The starting design was a nanobody of 124 residues, modelled against a PqqD family protein from Nitrogeniibacter, or possibly one domain of it. Its CDR3 lay along a target strand and reached onto the neighbouring helices, while CDR2 met the same strand and a nearby loop. All structures and outcomes here were computed, and none was tested in the laboratory.

Target: MTDPVLASVGARAACVAIHPGRSLALSPEWQEDEPSILFDRNSGDYWVIAPTARQWIEHLMHSAHAIPAEFLIEAVPPEVRDDAETALKQLIKLDIFRDSSD

Starting nanobody: QVQLQESGGGLVQAGGSLRLSCAASGRTISGYSVGWFRQAPGKEREFVATVYGSGGLTVYADFVKGRFTLSRDNAKNMVYLQMNSLKPEDTAVYYCGASRGWITGTDPEFYSYWGQGTQVTVSS

Backbone model:
């Protein structure tokens, strides 16, 4: 059985979107490999994010729909997919992403 | 896995300086964000400063900007906190923490690896 949504604690969300309570801004990208600052205008919270997480956030900020989490994970090299799974769960826990079913 | 060990703490008079070191072993720290936190008796662990994984981005808590300087030496697998103009309210156990994660904030929960701490005591 491949990756059933909500089958267990820690299971990957099926789809994700930017959490509707956030109004996100990203620092200017100066170099591809540099970390960025992610800022939420609504809360004043900020985070430092890796380039791959920036790419995910930019993509979701411009998407009209929730995106299958599988697409985000499969876009990264296999050797860092465990890190990507961890980042995805953290983004949901922080209410930056919303776990969404379609 | 990375293991962290702090050193350089001690007793110093107000206005003095100390240099804390965080020595990493087990893995190179070049891909990690490394931060300093402090904890006074009866208080929660408080963010001091972090140098982020690549590019040298460094963030300081408001109360320490201008007095403390964080630096990283990846060749020696070390992170340093230079603390100048120390005040009695800087008295605490100082911990270094490391994060490999793609998202890092100022809360201790972002950091998965911790040292045992080094005591800094600033007398008036």
């Amino acid at each position: 059985m491949t990756d059933p949504v909500l089958a267990s604690v820690g299971a990957r969300a099926a789809c994700v979107a930017i959490h509707p309570g956030r109004s996100l801004a990203l620092s200017p990208e100066w170099q591809e490999d540099e970390p960025s600052i992610l800022f939420d205008r609504n809360s004043g919270d900020y985070w430092v994010i890796a380039p791959t997480a920036r790419q995910w956030i930019e993509h979701l900020m411009h998407s009209a729909h929730a995106i299958p989490a599988e697409f985000l994970i499969e876009a990264v090299p296999p050797e860092v997919r465990d890190d990507a799974e961890t980042a995805l769960k953290q983004l949901i826990k922080l209410d930056i992403f919303r776990d969404s079913s379609d | 896995q990375v293991q962290l060990q702090e050193s350089g703490g001690g007793l110093v008079q107000a206005g003095g300086s100390l240099r804390l070191s965080c020595a990493a072993s087990g893995r190179t720290i070049s891909g990690y964000s490394v931060g300093w936190f402090r904890q006074a008796p009866g208080k929660e662990r408080e963010f001091v400063a972090t140098v982020y994984g690549s590019g040298g981005l460094t963030v300081y808590a408001d109360f320490v900007k201008g007095r403390f300087t964080l630096s990283r030496d990846n060749a020696k697998n070390m992170v340093y906190l230079q603390m100048n103009s120390l005040k009695p309210e800087d008295t605490a156990v100082y911990y270094c923490g490391a994060s490999r994660g793609w998202i890092t904030g100022t809360d201790p929960e972002f950091y998965s690896y911790w040292g045992q701490g080094t005591q800094v005591t600033v007398s008036s």

Residues are numbered sequentially along each chain, without an antibody numbering scheme. In CDR3, Trp102 rested among the target's helices, Ile103 and Phe110 flanked the target's Trp47, and Thr104 was hydrogen-bonded to the strand. In CDR2, Tyr52 and Leu57 covered the target's Val48. Each step made one or more swaps in the baseline, the best design up to that point, which at first was this nanobody.

The first step, G105I, replaced a CDR3 glycine that only grazed the target's Trp47. The swap was predicted to be very harmful. The variant had no reliable placement on the target, perhaps because the loop needed glycine's flexibility or had no room for a branched side chain.

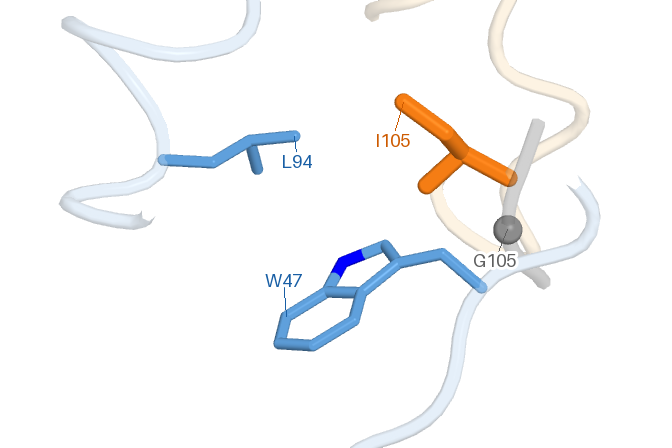
G105I near the target's Trp47 and Leu94, with the old side chain gray, the new one orange and target residues blue. Throughout, dashed lines are the polar contacts of just the one model drawn; the text goes by what most predictions agree on, which may be fewer bonds.

Next, S54K and G55R put positive charges on CDR2, where Ser54 brushed the target's Asp33 and Gly55 its Glu34. The predicted effect was neutral, and the baseline stood. Arg55 formed a salt bridge with Glu34 and Lys54 skimmed the same residue, while the binder's Trp102 lost touch with the target's Ala53. Exposed salt bridges often yield little, because water already satisfies both charges.

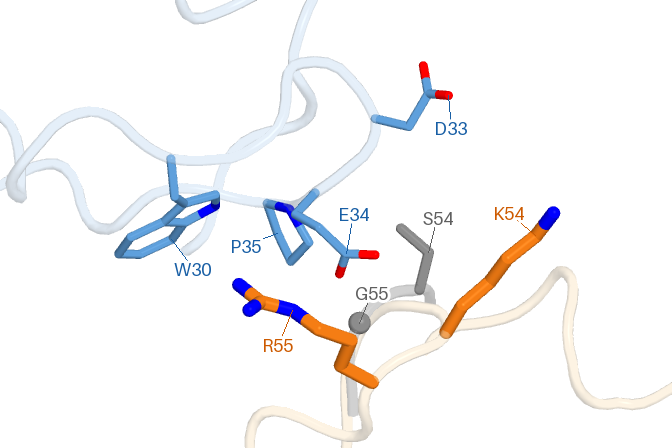
S54K and G55R beside the target's Trp30, Asp33, Glu34 and Pro35.

W102F altered the CDR3 residue with the widest reach. Trp102 shared a backbone hydrogen bond with the target's Ala50 and lay against Ala50, Thr52, Ala53, Trp56, Val80, Asp83, Ala84 and Ala87. The variant was a poorer predicted binder. Its position was uncertain, but a single ring probably filled less of this largely nonpolar hollow than tryptophan's fused rings.

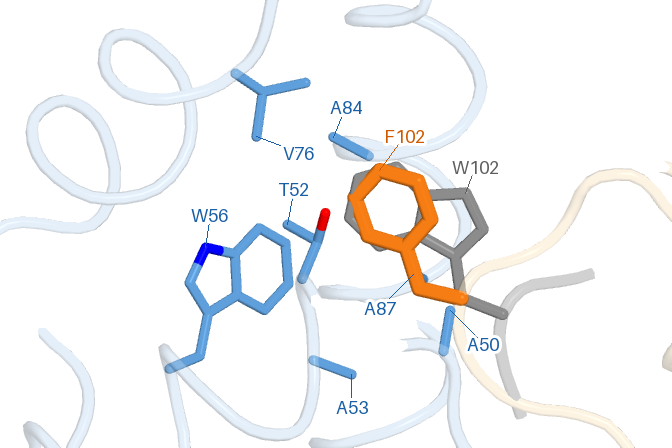
W102F among target residues including Ala50, Thr52, Trp56 and Ala87.

G56S added a small polar side chain to CDR2, at a glycine with no lasting hold on the target. This was predicted to be helpful, and the variant became the baseline. Ser56 made a hydrogen bond to the target's Glu34, and in CDR3 Thr106 gained contact with the target's Tyr46. The new bond may have contributed, as may a steadier loop once the glycine was gone.

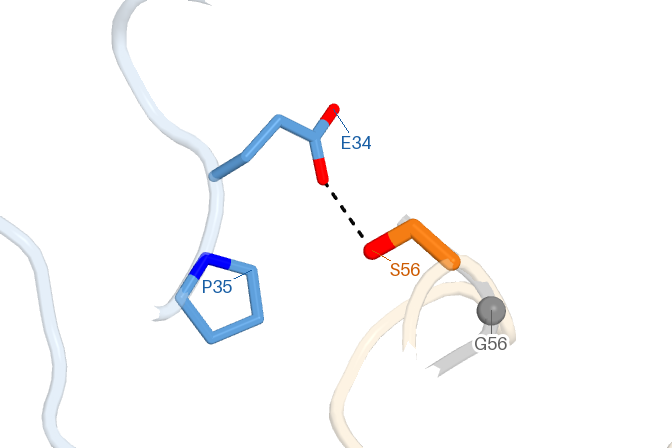
G56S next to the target's Glu34 and Pro35.

With W102Y, tyrosine took the place of the tryptophan lying between the target's Ala50, Trp56 and Ala87. The predicted effect was strongly negative. No dependable complex emerged. Like phenylalanine, tyrosine probably underfilled the hollow, and its hydroxyl may have lacked a partner.

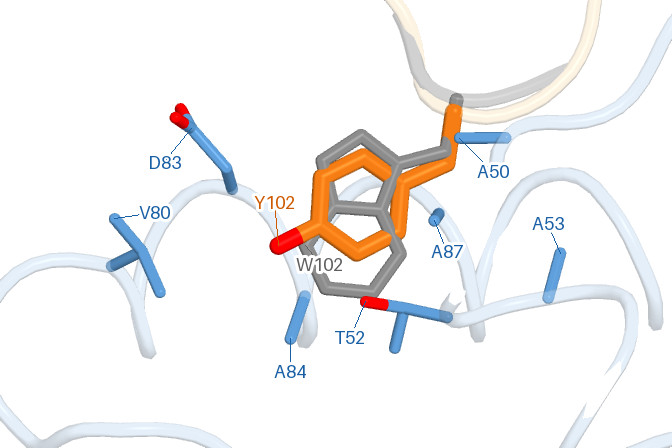
W102Y with the target's Ala50, Thr52, Val80, Asp83 and Ala87.

I103W enlarged the adjoining CDR3 residue, which nestled against Trp47 and Ile49 on the target's strand and Ala87 and Leu91 on a helix. The result was a much poorer predicted binder. It could not be placed with confidence, plausibly because the space between strand and helix was too tight for tryptophan.

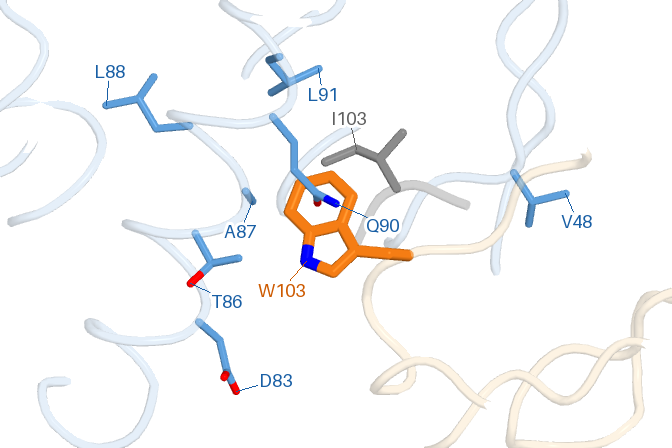
I103W, laid onto the earlier design's pose, near the target's Val48, Ala87, Gln90 and Leu91.

S56R exchanged the CDR2 serine bonded to the target's Glu34 for a long, charged residue. The swap was predicted to be harmless but no improvement, so serine stayed. Arg56 gave up the hydrogen bond and leaned on the target's Trp30. One contact may have compensated for the other, or simply having a side chain here may have mattered more than either.

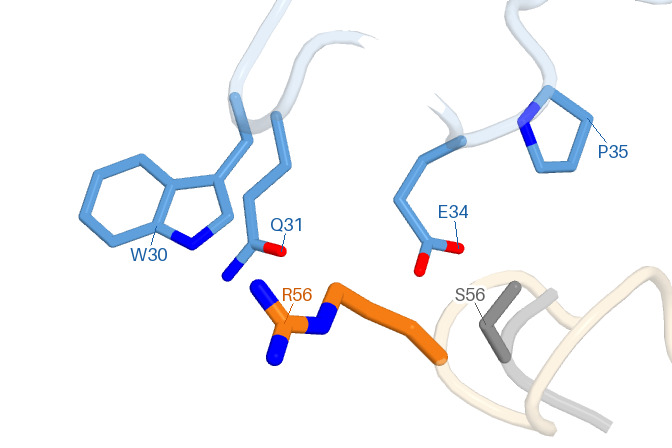
S56R near the target's Trp30, Gln31, Glu34 and Pro35.

The following step combined L57V with T104W. In CDR2, Leu57 touched the target's Pro35 and Val48, and in CDR3, Thr104 paired backbone to backbone with Val48. Together the swaps were predicted to be very harmful. The binding arrangement became uncertain. A shortened residue on one loop or a bulky one on the other could have disturbed the fit around Val48.

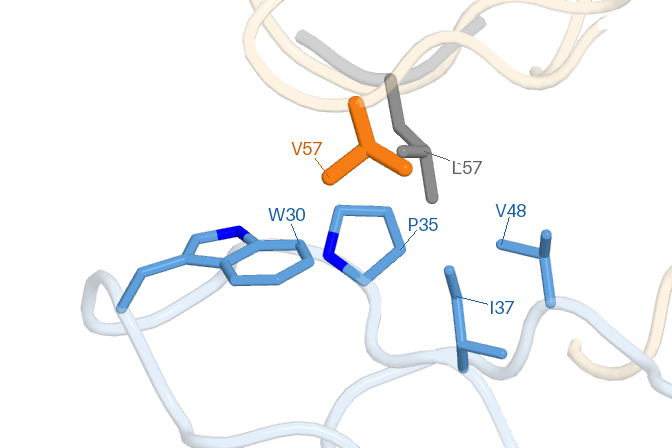
L57V with the target's Trp30, Pro35, Ile37 and Val48.

L57E and I103K brought charges to the leucine over the target's Pro35 and Val48 and to the isoleucine against its Trp47, Ile49, Ala87 and Leu91. The predicted effect was large and negative. The model found no convincing fit. Burying a charge against nonpolar surface is costly, and either swap could have paid that price.

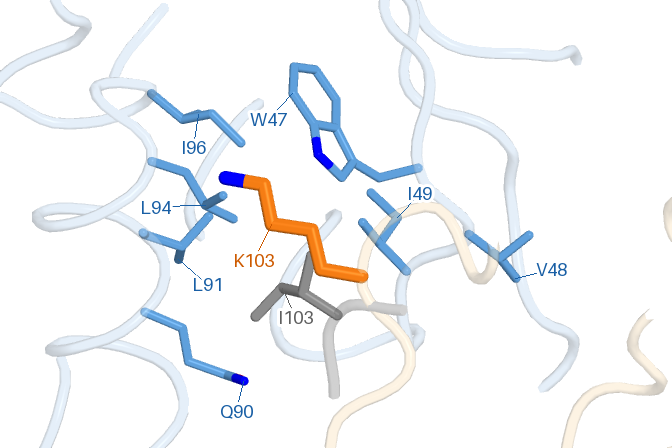
I103K, laid onto the earlier design's pose, among the target's Trp47, Ile49, Leu91 and Leu94.

L57H was then paired with F110W, changing both the leucine at the target's Pro35 and Val48 and the CDR3 phenylalanine against its Trp47 and Leu94. This variant was a far poorer predicted binder. Its placement was unresolved. Histidine's polarity and tryptophan's bulk were both possible causes, and the step could not separate them.

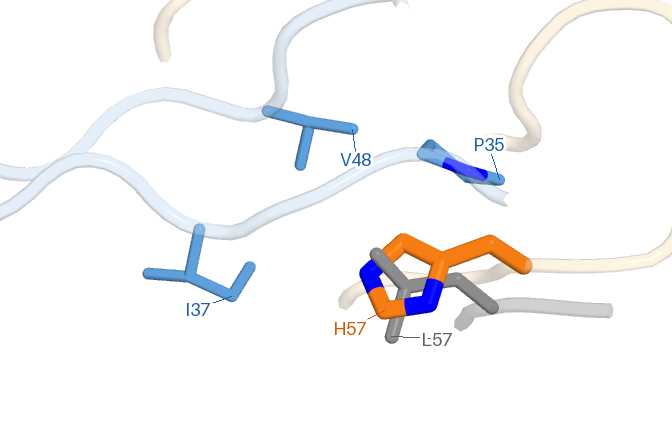
L57H beside the target's Pro35, Ile37 and Val48.

S56G and W102L removed the serine bonded to the target's Glu34 and put leucine in the hollow occupied by Trp102. The pair was predicted to be very harmful. Gly56 lost the hydrogen bond, while Leu102 kept the backbone bond to Ala50 but no longer reached Val80 or Asp83. Both probably contributed, since one undid an earlier gain and the other again made residue 102 smaller.

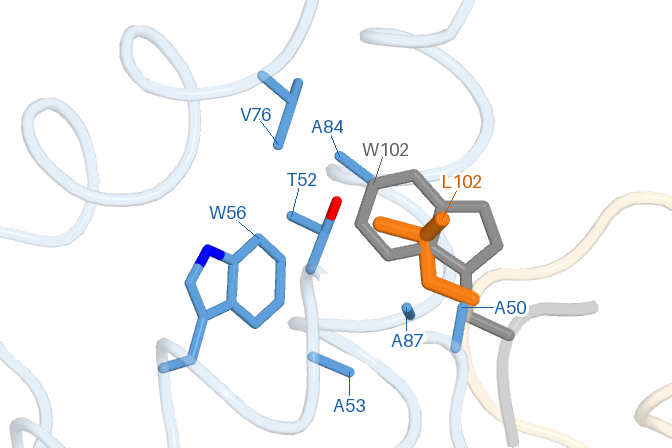
W102L among target residues including Ala50, Thr52, Trp56 and Ala84.

T104I changed the CDR3 threonine whose backbone bonded to the target's Val48. The variant was a better predicted binder and became the new baseline. Ile104 kept the same bond and added no clear contact, so the contacts did not explain the gain. Isoleucine is branched near the backbone, like threonine, and may have preserved a strand-like shape while offering a less polar surface.

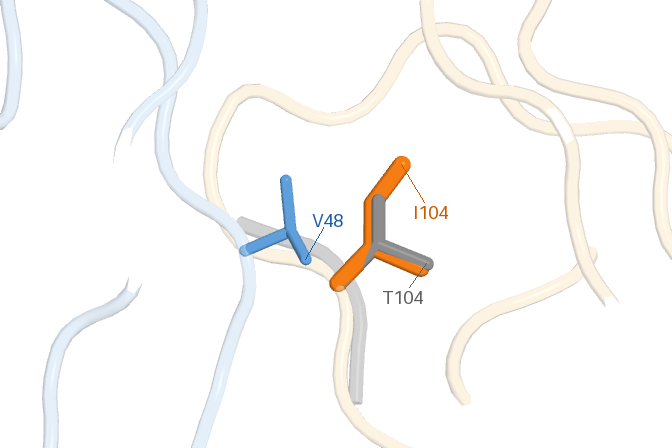
T104I alongside the target's Val48.

L57V was now tried alone, shortening the leucine that covered the target's Pro35 and Val48. Its predicted effect was negative. Val57 still touched both residues, though perhaps less snugly. This loss was smaller than that of the earlier pair, hinting that T104W had added harm of its own, although the baselines differed.

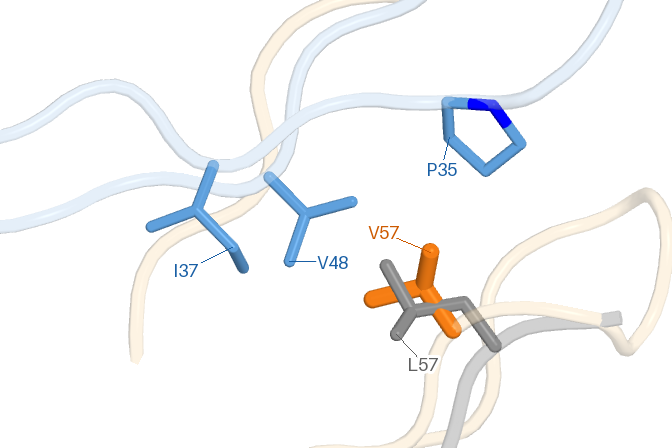
L57V facing the target's Pro35, Ile37 and Val48.

I103V and I104L made conservative changes to the isoleucine between the target's strand and helix and to the one paired with its Val48. They were predicted to be very harmful together. Val103 lost Ala87 but gained a backbone hydrogen bond to Gln90, and Leu104 retained the bond to Val48. A gap at 103 or a different branching pattern at 104 could have been responsible.

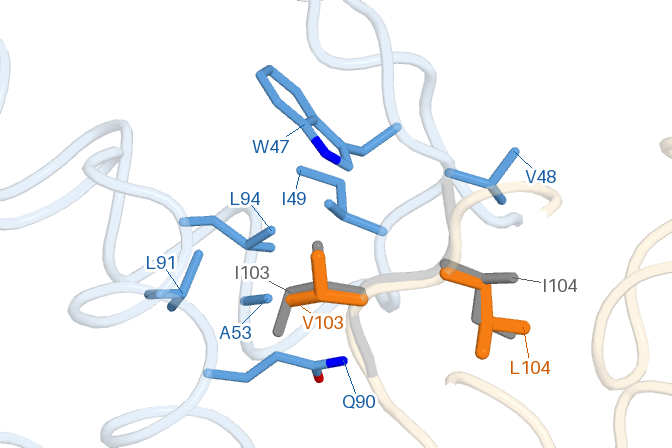
I103V and I104L near the target's Trp47, Val48, Ile49, Gln90 and Leu91.

G101S gave a hydroxyl to a CDR3 glycine that had no persistent contact with the target. It was predicted to be harmless, with no gain, and was not kept. Ser101 formed a hydrogen bond to the target's Gln90, which may merely have replaced bonds to water.

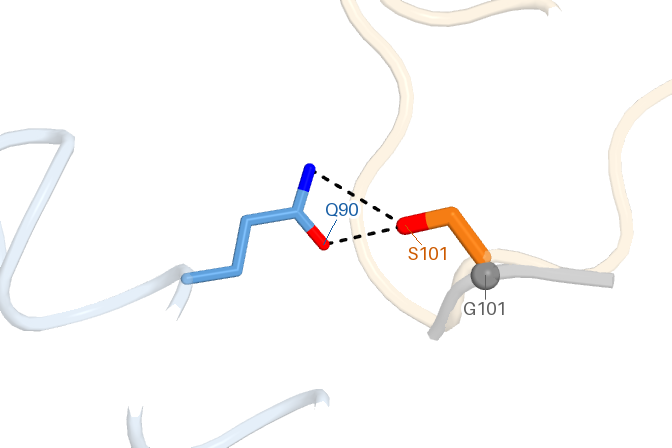
G101S beside the target's Gln90.

L57G with R100N stripped away the side chain over the target's Pro35 and Val48 and replaced the CDR3 arginine that formed a salt bridge with its Asp83. The outcome was a much poorer predicted binder. No trustworthy complex was obtained. Since even valine had been a setback at 57, glycine was a likely cause, though Asn100 could not be cleared.

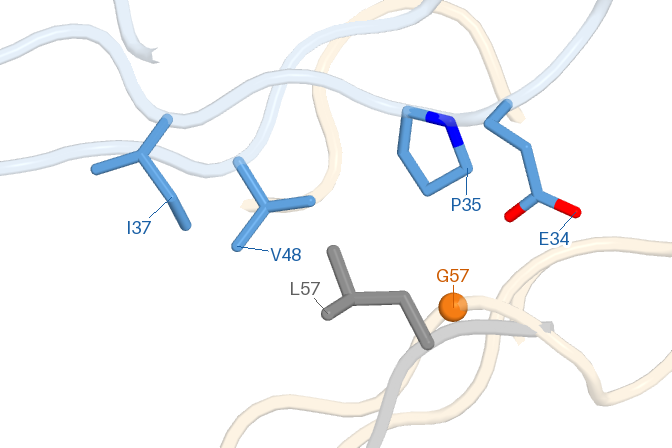
L57G near the target's Glu34, Pro35, Ile37 and Val48.

R100K and T106P changed that same arginine, paired with the target's Asp83, and the CDR3 threonine resting on its Tyr46. The predicted effect was positive, and both swaps entered the baseline. Lys100 made no regular contact, so the salt bridge appeared dispensable in this setting. Pro106 stayed against Tyr46. Proline can stiffen a loop and stack on an aromatic ring, but neither swap was tested alone.

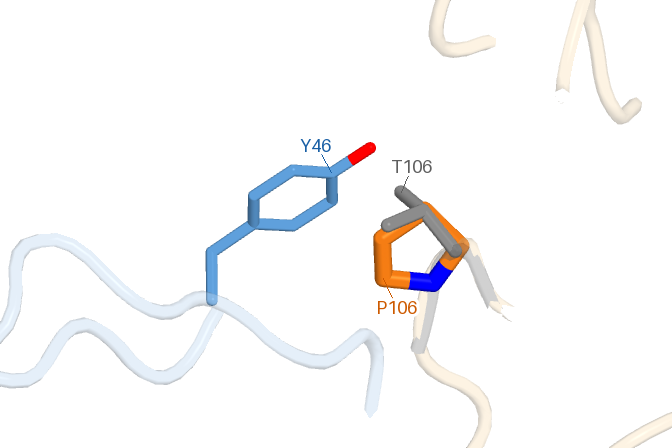
T106P against the target's Tyr46.

G101S was tried again on this baseline, where Gly101 still had no consistent partner on the target. The predicted effect was neutral, and glycine remained. Ser101 once more bonded to the target's Gln90, suggesting again that this polar contact was worth little.

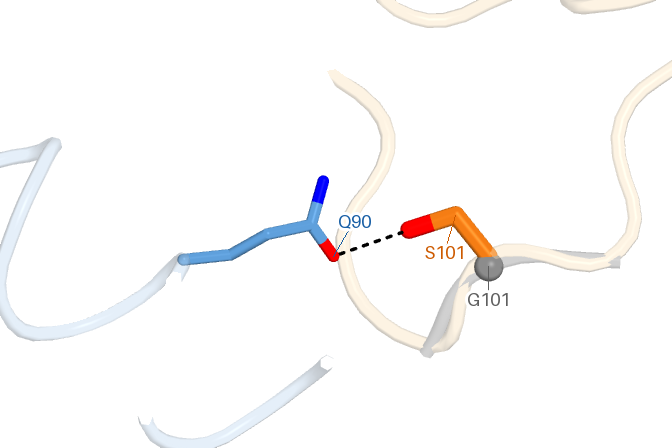
G101S with the target's Gln90.

The best design overall carried G56S, R100K, T104I and T106P. It was a far better predicted binder than the start, with a confidently modelled interface.

Final nanobody: QVQLQESGGGLVQAGGSLRLSCAASGRTISGYSVGWFRQAPGKEREFVATVYGSGSLTVYADFVKGRFTLSRDNAKNMVYLQMNSLKPEDTAVYYCGASKGWIIGPDPEFYSYWGQGTQVTVSS

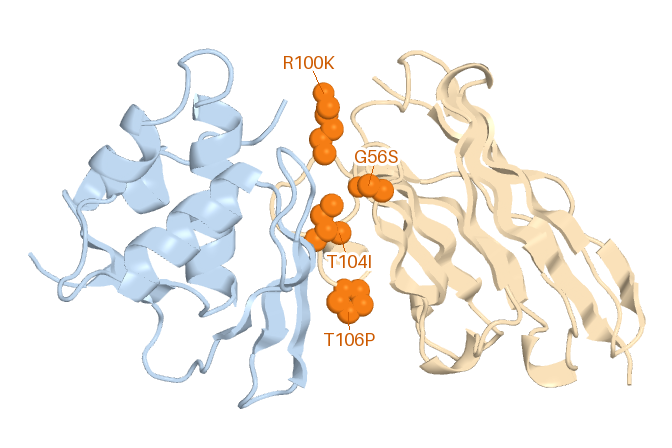
The final complex, with the target pale blue, the binder pale orange and the side chains that differ from the start as orange spheres.

For this target, the predictions favored a close nonpolar fit along the strand from Tyr46 to Ile49 and against the adjacent helices. On the binder, that meant tryptophan at 102 to fill the hollow by the target's Trp56, isoleucine at 103 between strand and helix, and isoleucine at 104, with backbone bonds from 102 and 104 to the target's Ala50 and Val48. Leucine at 57 covered the target's Pro35, Ile37 and Val48, supported by the binder's Tyr52. The binder's Val59 and Pro106 met the target's Tyr46, and Phe110 met its Trp47 and Leu94. Serine or arginine served at 56, and glycine was preferred to isoleucine at 105.

The predictions disfavored smaller residues at 57 and 102, added bulk at 103 and 105, and charges placed together at 57 and 103. Extra polar contacts from 55 and 101 brought no predicted gain, so a new hydrogen bond or salt bridge was not by itself a sign of a better design.